A minibinder against the NUDIX enzyme YjhB

A tryptophan on one of the target's strands is the landmark of this site, with a tyrosine from another strand and a group of aliphatic side chains sharing the same binding surface. The target is the ADP-ribose pyrophosphatase YjhB, a NUDIX family protein from Pseudonocardiaceae, and the binder is a 63-residue minibinder. Every structure and binding effect described here is computed, and none has been measured.

Target sequence: MPRNPGVGVIVRRGAQVLLGRREKAGESVSWSVPGGTLEDGESFEQAAVRELAEETGLQAAAATVFGLGLTPVEGGGTVWTAGALAHDVTGEPQVLATHEFTELAWFDPDALPEVLFGPTRFVLDRWAGRPSAASRVAYTLEAR

Starting binder: MTDKEVIEILKKYTVEELLEMVKKSPMLLVGIAELFDRDYVQKTGRKDVSVKEAIEYLKKKYN

In the starting model, the binder's third helix runs across the target's F44, L68, W80 and Y139. Binder residues 47 to 51, which include a short strand, make backbone hydrogen bonds with the target's A138 and T140. Each variant is built on the running best and compared with it, beginning with this design.

E34V+F36L changes the third helix, where the binder's E34 lies against the target's W80 and hydrogen bonds to it, and F36 rests on the target's Y139. The variant's predicted affinity for the target decreases. V34 still touches W80 but cannot make the hydrogen bond, L36 still meets Y139, and the binder's V30 picks up the target's L68. Either the lost hydrogen bond or the lost aromatic ring could be responsible, and the pair is dropped.

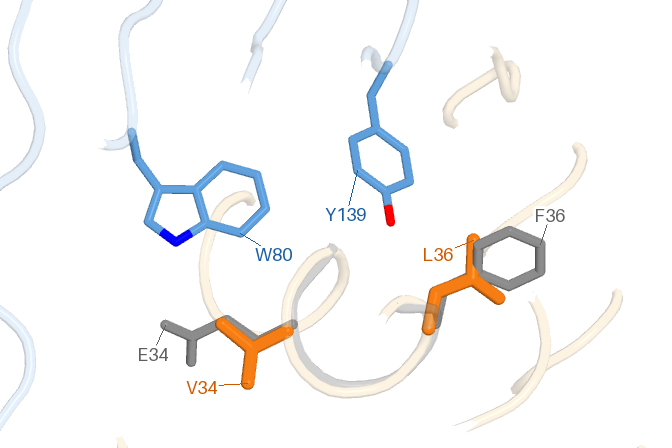
E34V+F36L beside the target's W80 and Y139, with old side chains in gray, new ones in orange and target residues in blue. Each close-up shows one of several predicted models, with close polar atoms joined by dashes; the discussion ignores those that don't recur across predictions.

V30I+V51I enlarges two valines: V30, which touches the target's P5 and W80, and V51, which touches its T140 and L141 and makes a backbone hydrogen bond with T140. In this variant, predicted recognition of the target is better. I30 has the same partners as before, while I51 keeps the hydrogen bond and now lies against Y139 and L141. The extra carbons probably fill hydrophobic space while preserving beta branching, though neither substitution can be credited alone. Both go into the running best.

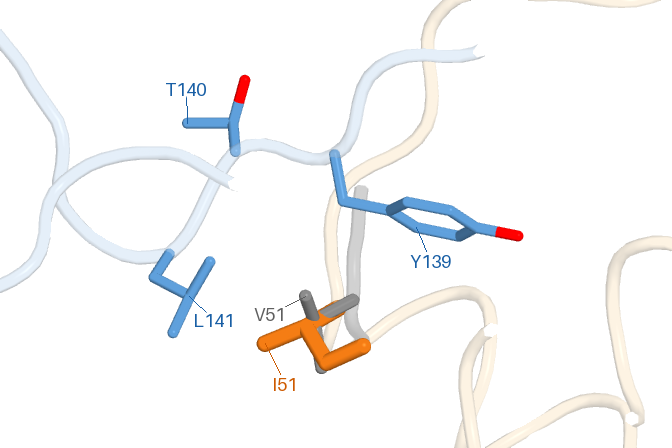
V51I with the target's Y139, T140 and L141.

A33S adds a hydroxyl to an alanine that sits against the target's W80 and Y139 and hydrogen bonds to Y139 through its backbone. Set against the target, the variant shows a predicted loss in affinity. Serine keeps all of these contacts, so the likely cost is placing a polar group between aromatic rings, along with serine's weaker preference for a helix.

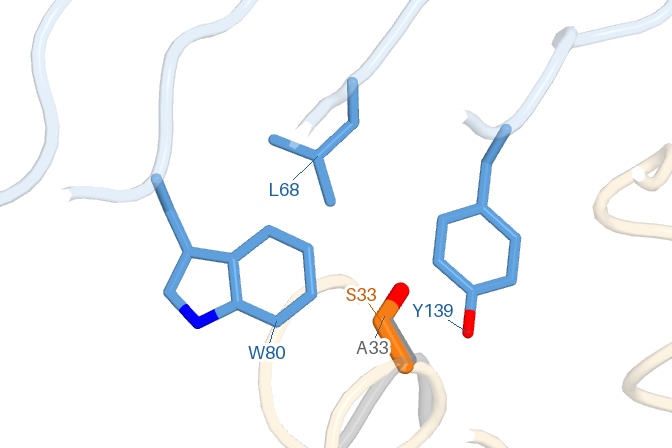
A33S among the target's L68, W80 and Y139.

V41A trims a third-helix residue that touches the target's V137. The computed call is no real difference. Alanine still reaches V137, and the binder's V49 now touches it too, while I51 loses the target's Y139. The full bulk of valine seems unnecessary here, but with nothing gained, V41 stays.

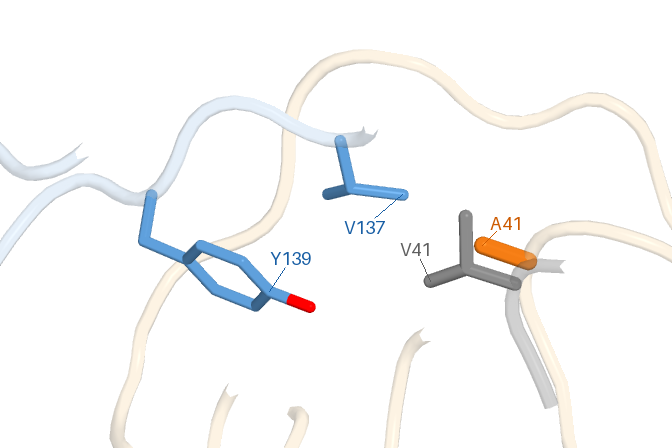
V41A with the target's V137 and Y139.

F36L, now by itself, replaces the ring that rests on the target's Y139. Upon this substitution, the complex is predicted to form less readily. Leucine remains in contact, but presumably offers the tyrosine a poorer surface than phenylalanine does. This could account for the earlier loss with E34V+F36L, which leaves the effect of E34V unresolved.

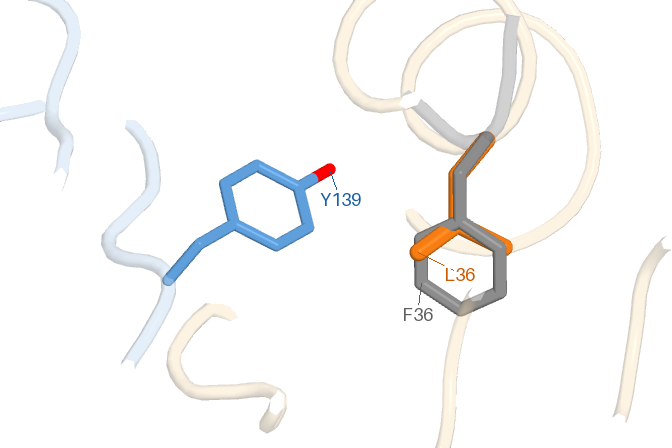
F36L next to the target's Y139.

A33S+D48E alters the alanine against the target's W80 and Y139 and lengthens the strand aspartate that forms a salt bridge with the target's R126. Following these substitutions, the modelled complex is less stable. S33 keeps its contacts and E48 keeps the bridge, while the binder's I51 slips off Y139. Since serine is unfavorable alone, there is no need to blame the glutamate.

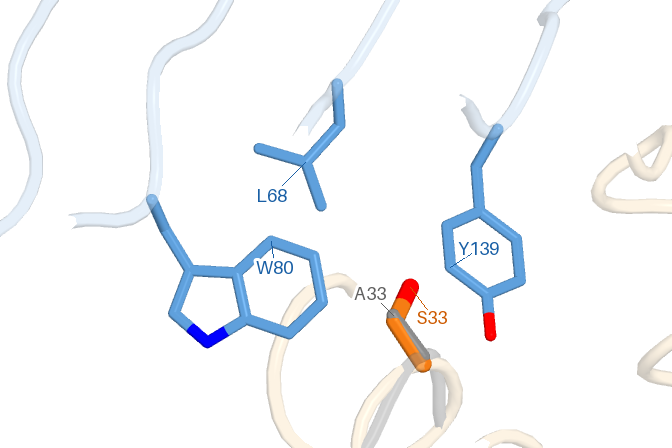
A33S, from the A33S+D48E variant, with the target's L68, W80 and Y139.

A33I puts a branched hydrophobic side chain in place of the methyl group that meets the target's W80 and Y139. The variant's predicted affinity falls sharply. Isoleucine touches both rings and reaches the target's L68 as well, but the backbone hydrogen bond to Y139 is gone. I suspect the added bulk props the helix away from the surface, at a cost the extra contact cannot repay.

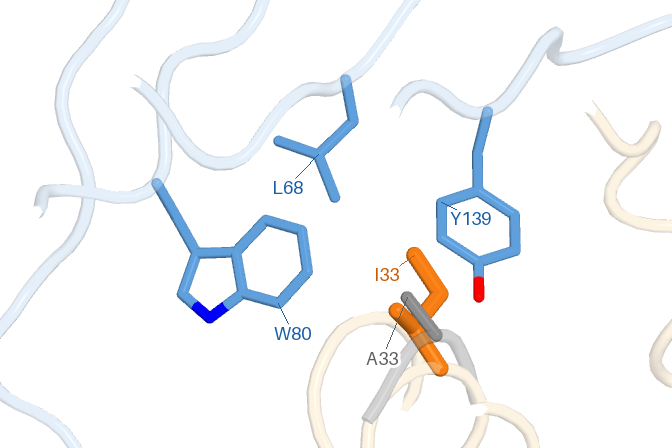
A33I among the target's L68, W80 and Y139.

P26R+I30V replaces the proline that lies against the target's L38, S43 and F44, and shortens the isoleucine at its P5 and W80. Recognition of the target is predicted to be poorer. R26 retains only F44, V30 exchanges P5 for F44 while keeping W80, and the binder's A54 comes to touch Y139. A flexible, charged arginine may suit this patch less well than a compact proline, but the smaller residue at 30 could equally be the cause.

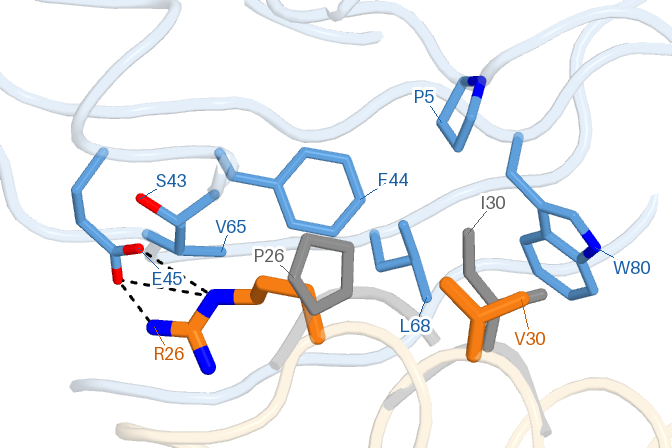
P26R+I30V with target residues including P5, S43, F44, L68 and W80.

K24A removes a second-helix lysine that only grazes the target's S43. The variant shows essentially no change in computed affinity. Alanine is just as marginal a neighbor of S43, suggesting that the lysine contributes little to the interface. It is not carried forward.

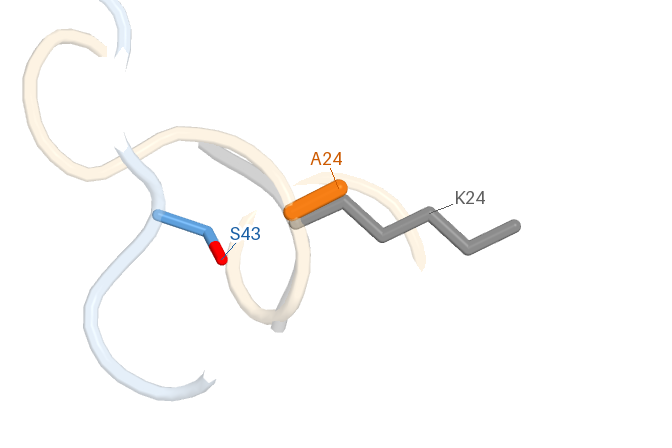
K24A near the target's S43.

K23Y changes the adjacent lysine, which has only slight contact with the target's E142. Here the predicted call is no appreciable difference. Tyrosine lies against the target's L141 and R144 and hydrogen bonds to the backbone of E142. These new contacts bring no evident benefit, perhaps because they sit at the edge of the site by the end of the target chain, and K23 stays.

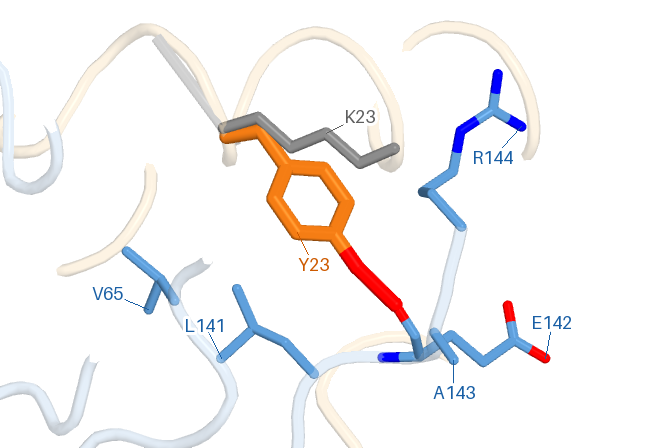
K23Y with the target's V65, L141, E142, A143 and R144.

I30V+D48E shortens the residue touching the target's P5 and W80 and lengthens the one paired with its R126. Upon these substitutions, the complex is expected to form less readily. E48 preserves the salt bridge, whereas V30 keeps W80 but loses P5. Both variants that restore valine at 30 lose P5 and fare worse, which points toward isoleucine being useful, although each carries another substitution.

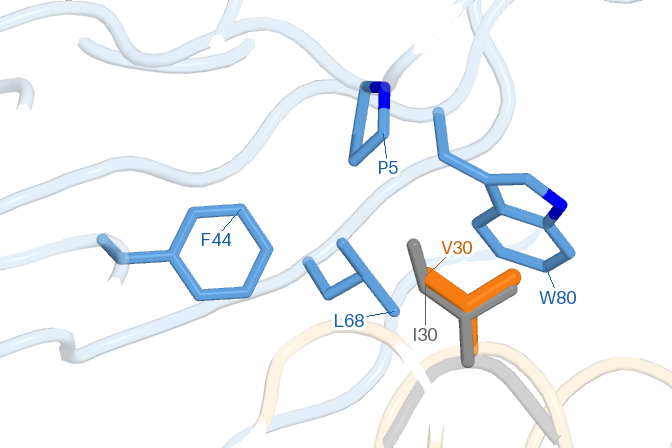
I30V, from the I30V+D48E variant, with the target's P5, F44, L68 and W80.

I30M+A33L changes neighboring turns of the third helix, where I30 meets the target's P5 and W80, and A33 meets its W80 and Y139. Following the pair, the modelled complex is far less stable. Both new side chains keep those partners, but the backbone hydrogen bond from position 33 to Y139 disappears. The resemblance to A33I suggests crowding by leucine, and any effect of methionine cannot be separated out.

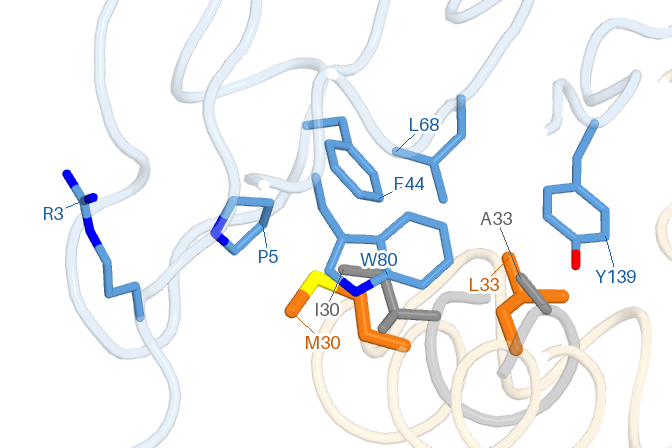
I30M+A33L with the target's R3, P5, F44, L68, W80 and Y139.

L29F+I30L changes the leucine that, in the running best, touches the target's F44, L68 and L141, together with the isoleucine at its P5 and W80. The variant's computed affinity drops steeply. F29 keeps the same partners, L30 adds L68, and the binder's K23 gains L141. Further away, the binder's D37 loses a salt bridge with the target's R136, and I51 loses Y139. Those distant losses suggest that the new shapes shift the binder's seating, though either substitution could be doing it.

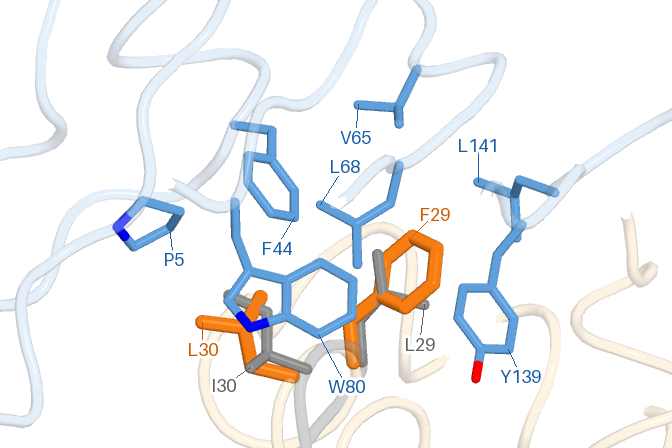
L29F+I30L with target residues including P5, F44, L68, W80 and L141.

V49Y places an aromatic residue on the binder's strand, where valine touches the target's Y139 and makes backbone hydrogen bonds with A138 and T140. In this variant, modelled recognition of the target is better. Tyrosine keeps those interactions and extends to the target's V137, while the binder's K47 gains hydrogen bonds to the backbone of the target's S132 and S135. The ring probably covers more of the target strand and may help settle the neighboring loop. V49Y joins the running best.

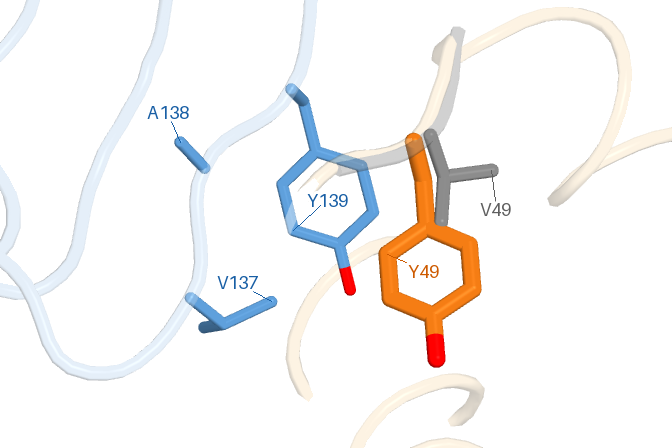
V49Y with the target's V137, A138 and Y139.

I51T makes the start of the fourth helix smaller and more polar, at a residue that touches the target's Y139 and L141 and bonds to the backbone of T140. Against the target, the variant shows little change in predicted affinity. Threonine keeps L141 and the backbone bond but gives up Y139. The binder's L19 and K23 gain contacts with the target's E142, and L29 loses F44. These shifts may offset one another, or the backbone bond may be what matters most at 51. Isoleucine is retained.

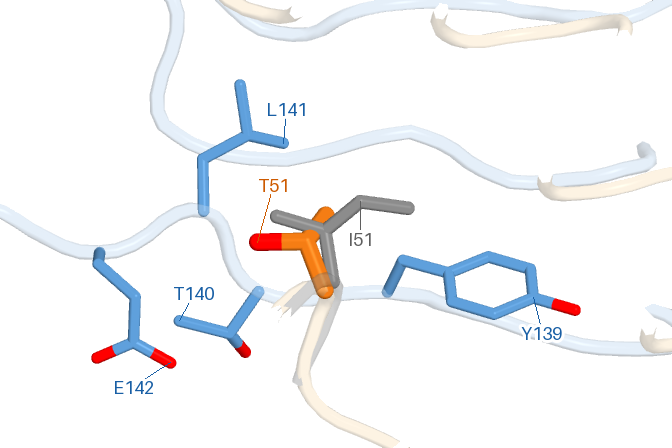
I51T with the target's Y139, T140, L141 and E142.

A33P puts a proline into the third helix, replacing the alanine at the target's W80 and Y139. The computed call is worse. Proline touches both rings, but the backbone hydrogen bond to Y139 is lost and the binder's L29 leaves the target's L68. Proline cannot donate the usual helical hydrogen bond, so a local distortion is the likely explanation.

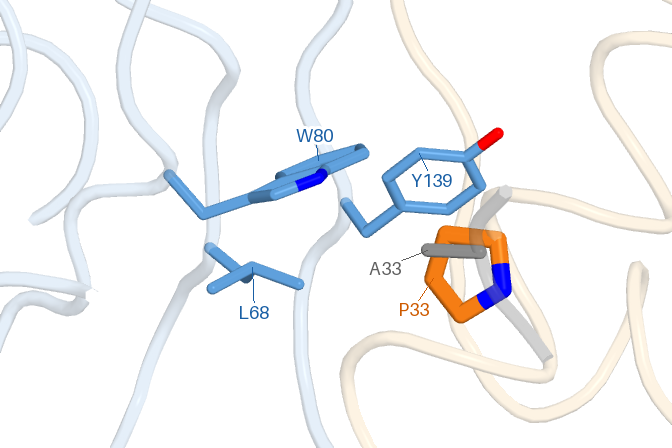
A33P among the target's L68, W80 and Y139.

K24I offers a hydrophobic side chain where lysine brushes the target's S43. Upon this substitution, the complex is predicted to form about as readily. Isoleucine scarcely reaches S43 either. As with alanine, the position seems too peripheral to matter, and K24 remains.

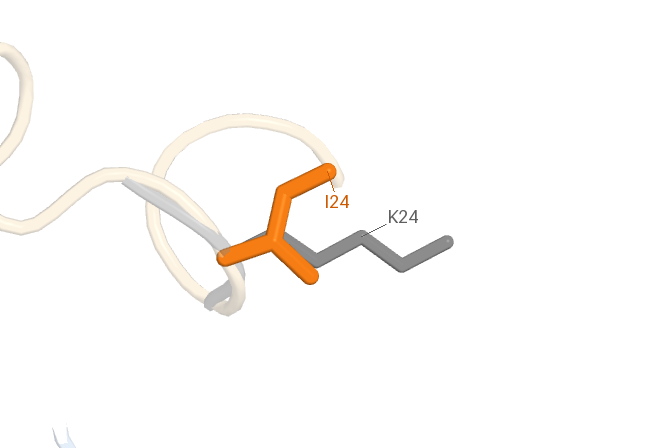
K24I, with no target residue close enough to be drawn.

Q42K+D48E changes a third-helix glutamine that just brushes the target's R136, and the aspartate paired with its R126. Following these substitutions, the modelled complex is about equally stable. K42 makes no lasting contact with the target. E48 keeps the salt bridge, touches P131 and hydrogen bonds to the backbone of S132, while the binder's K47 loses its own bond to S132. Glutamate thus looks tolerable, which adds suspicion to I30V in the earlier I30V+D48E pair, though the background now differs. Neither substitution is kept.

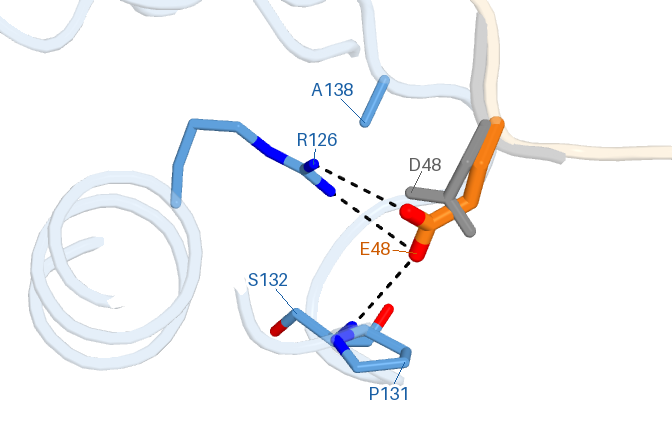
D48E, from the Q42K+D48E variant, with the target's R126, P131, S132 and A138.

A33M sets a long, flexible side chain where alanine meets the target's W80 and Y139. The variant's predicted affinity decreases greatly. Methionine touches both rings and the target's L68, but the backbone hydrogen bond to Y139 goes, as do the contacts of the binder's L29 with L141 and K47 with S132. Even an unbranched side chain of this size appears too large for the space.

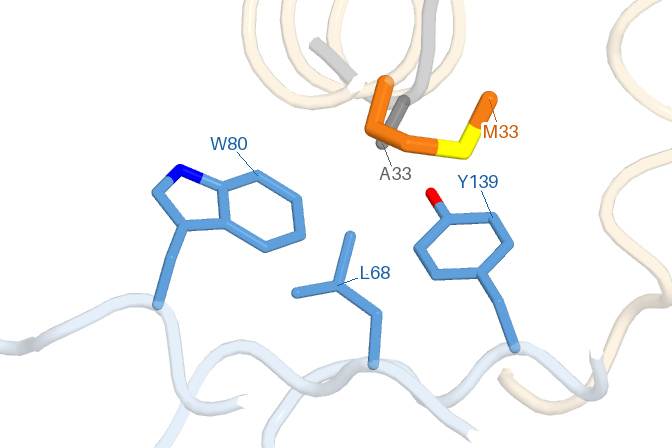
A33M among the target's L68, W80 and Y139.

The best design overall carries V30I+V49Y+V51I. It is predicted to bind far better than the starting design, and its interface is modelled with confidence.

Final binder: MTDKEVIEILKKYTVEELLEMVKKSPMLLIGIAELFDRDYVQKTGRKDYSIKEAIEYLKKKYN

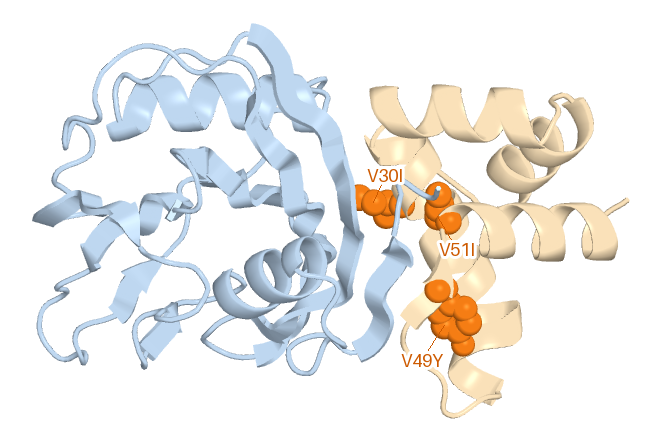
The whole final complex, with the target in pale blue, the binder in pale orange and the side chains that differ from the start as orange spheres.

The predictions favor a binder whose third helix fits closely over the target's W80 and Y139. Position 33 wants alanine: serine and proline are unfavorable, and every variant with a large hydrophobic residue there is much worse. Phenylalanine is preferred to leucine at 36, against Y139. P26, L29, I30 and E34 are worth keeping for their contacts with the target's F44, L68, P5 and W80, although the evidence for each comes only from paired substitutions.

Along the target's strand, the models favor preserving the backbone bonds to A138 and T140, with tyrosine at binder position 49 covering V137 and Y139. An acidic residue at 48 pairs with the target's R126, and 51 accepts isoleucine or threonine. Binder positions 23, 24, 41 and 42 tolerate the substitutions tried but offer no predicted gain. The main things to avoid are bulk or polarity at 33, loss of the ring at 36, and reshaping 29 and 30 together.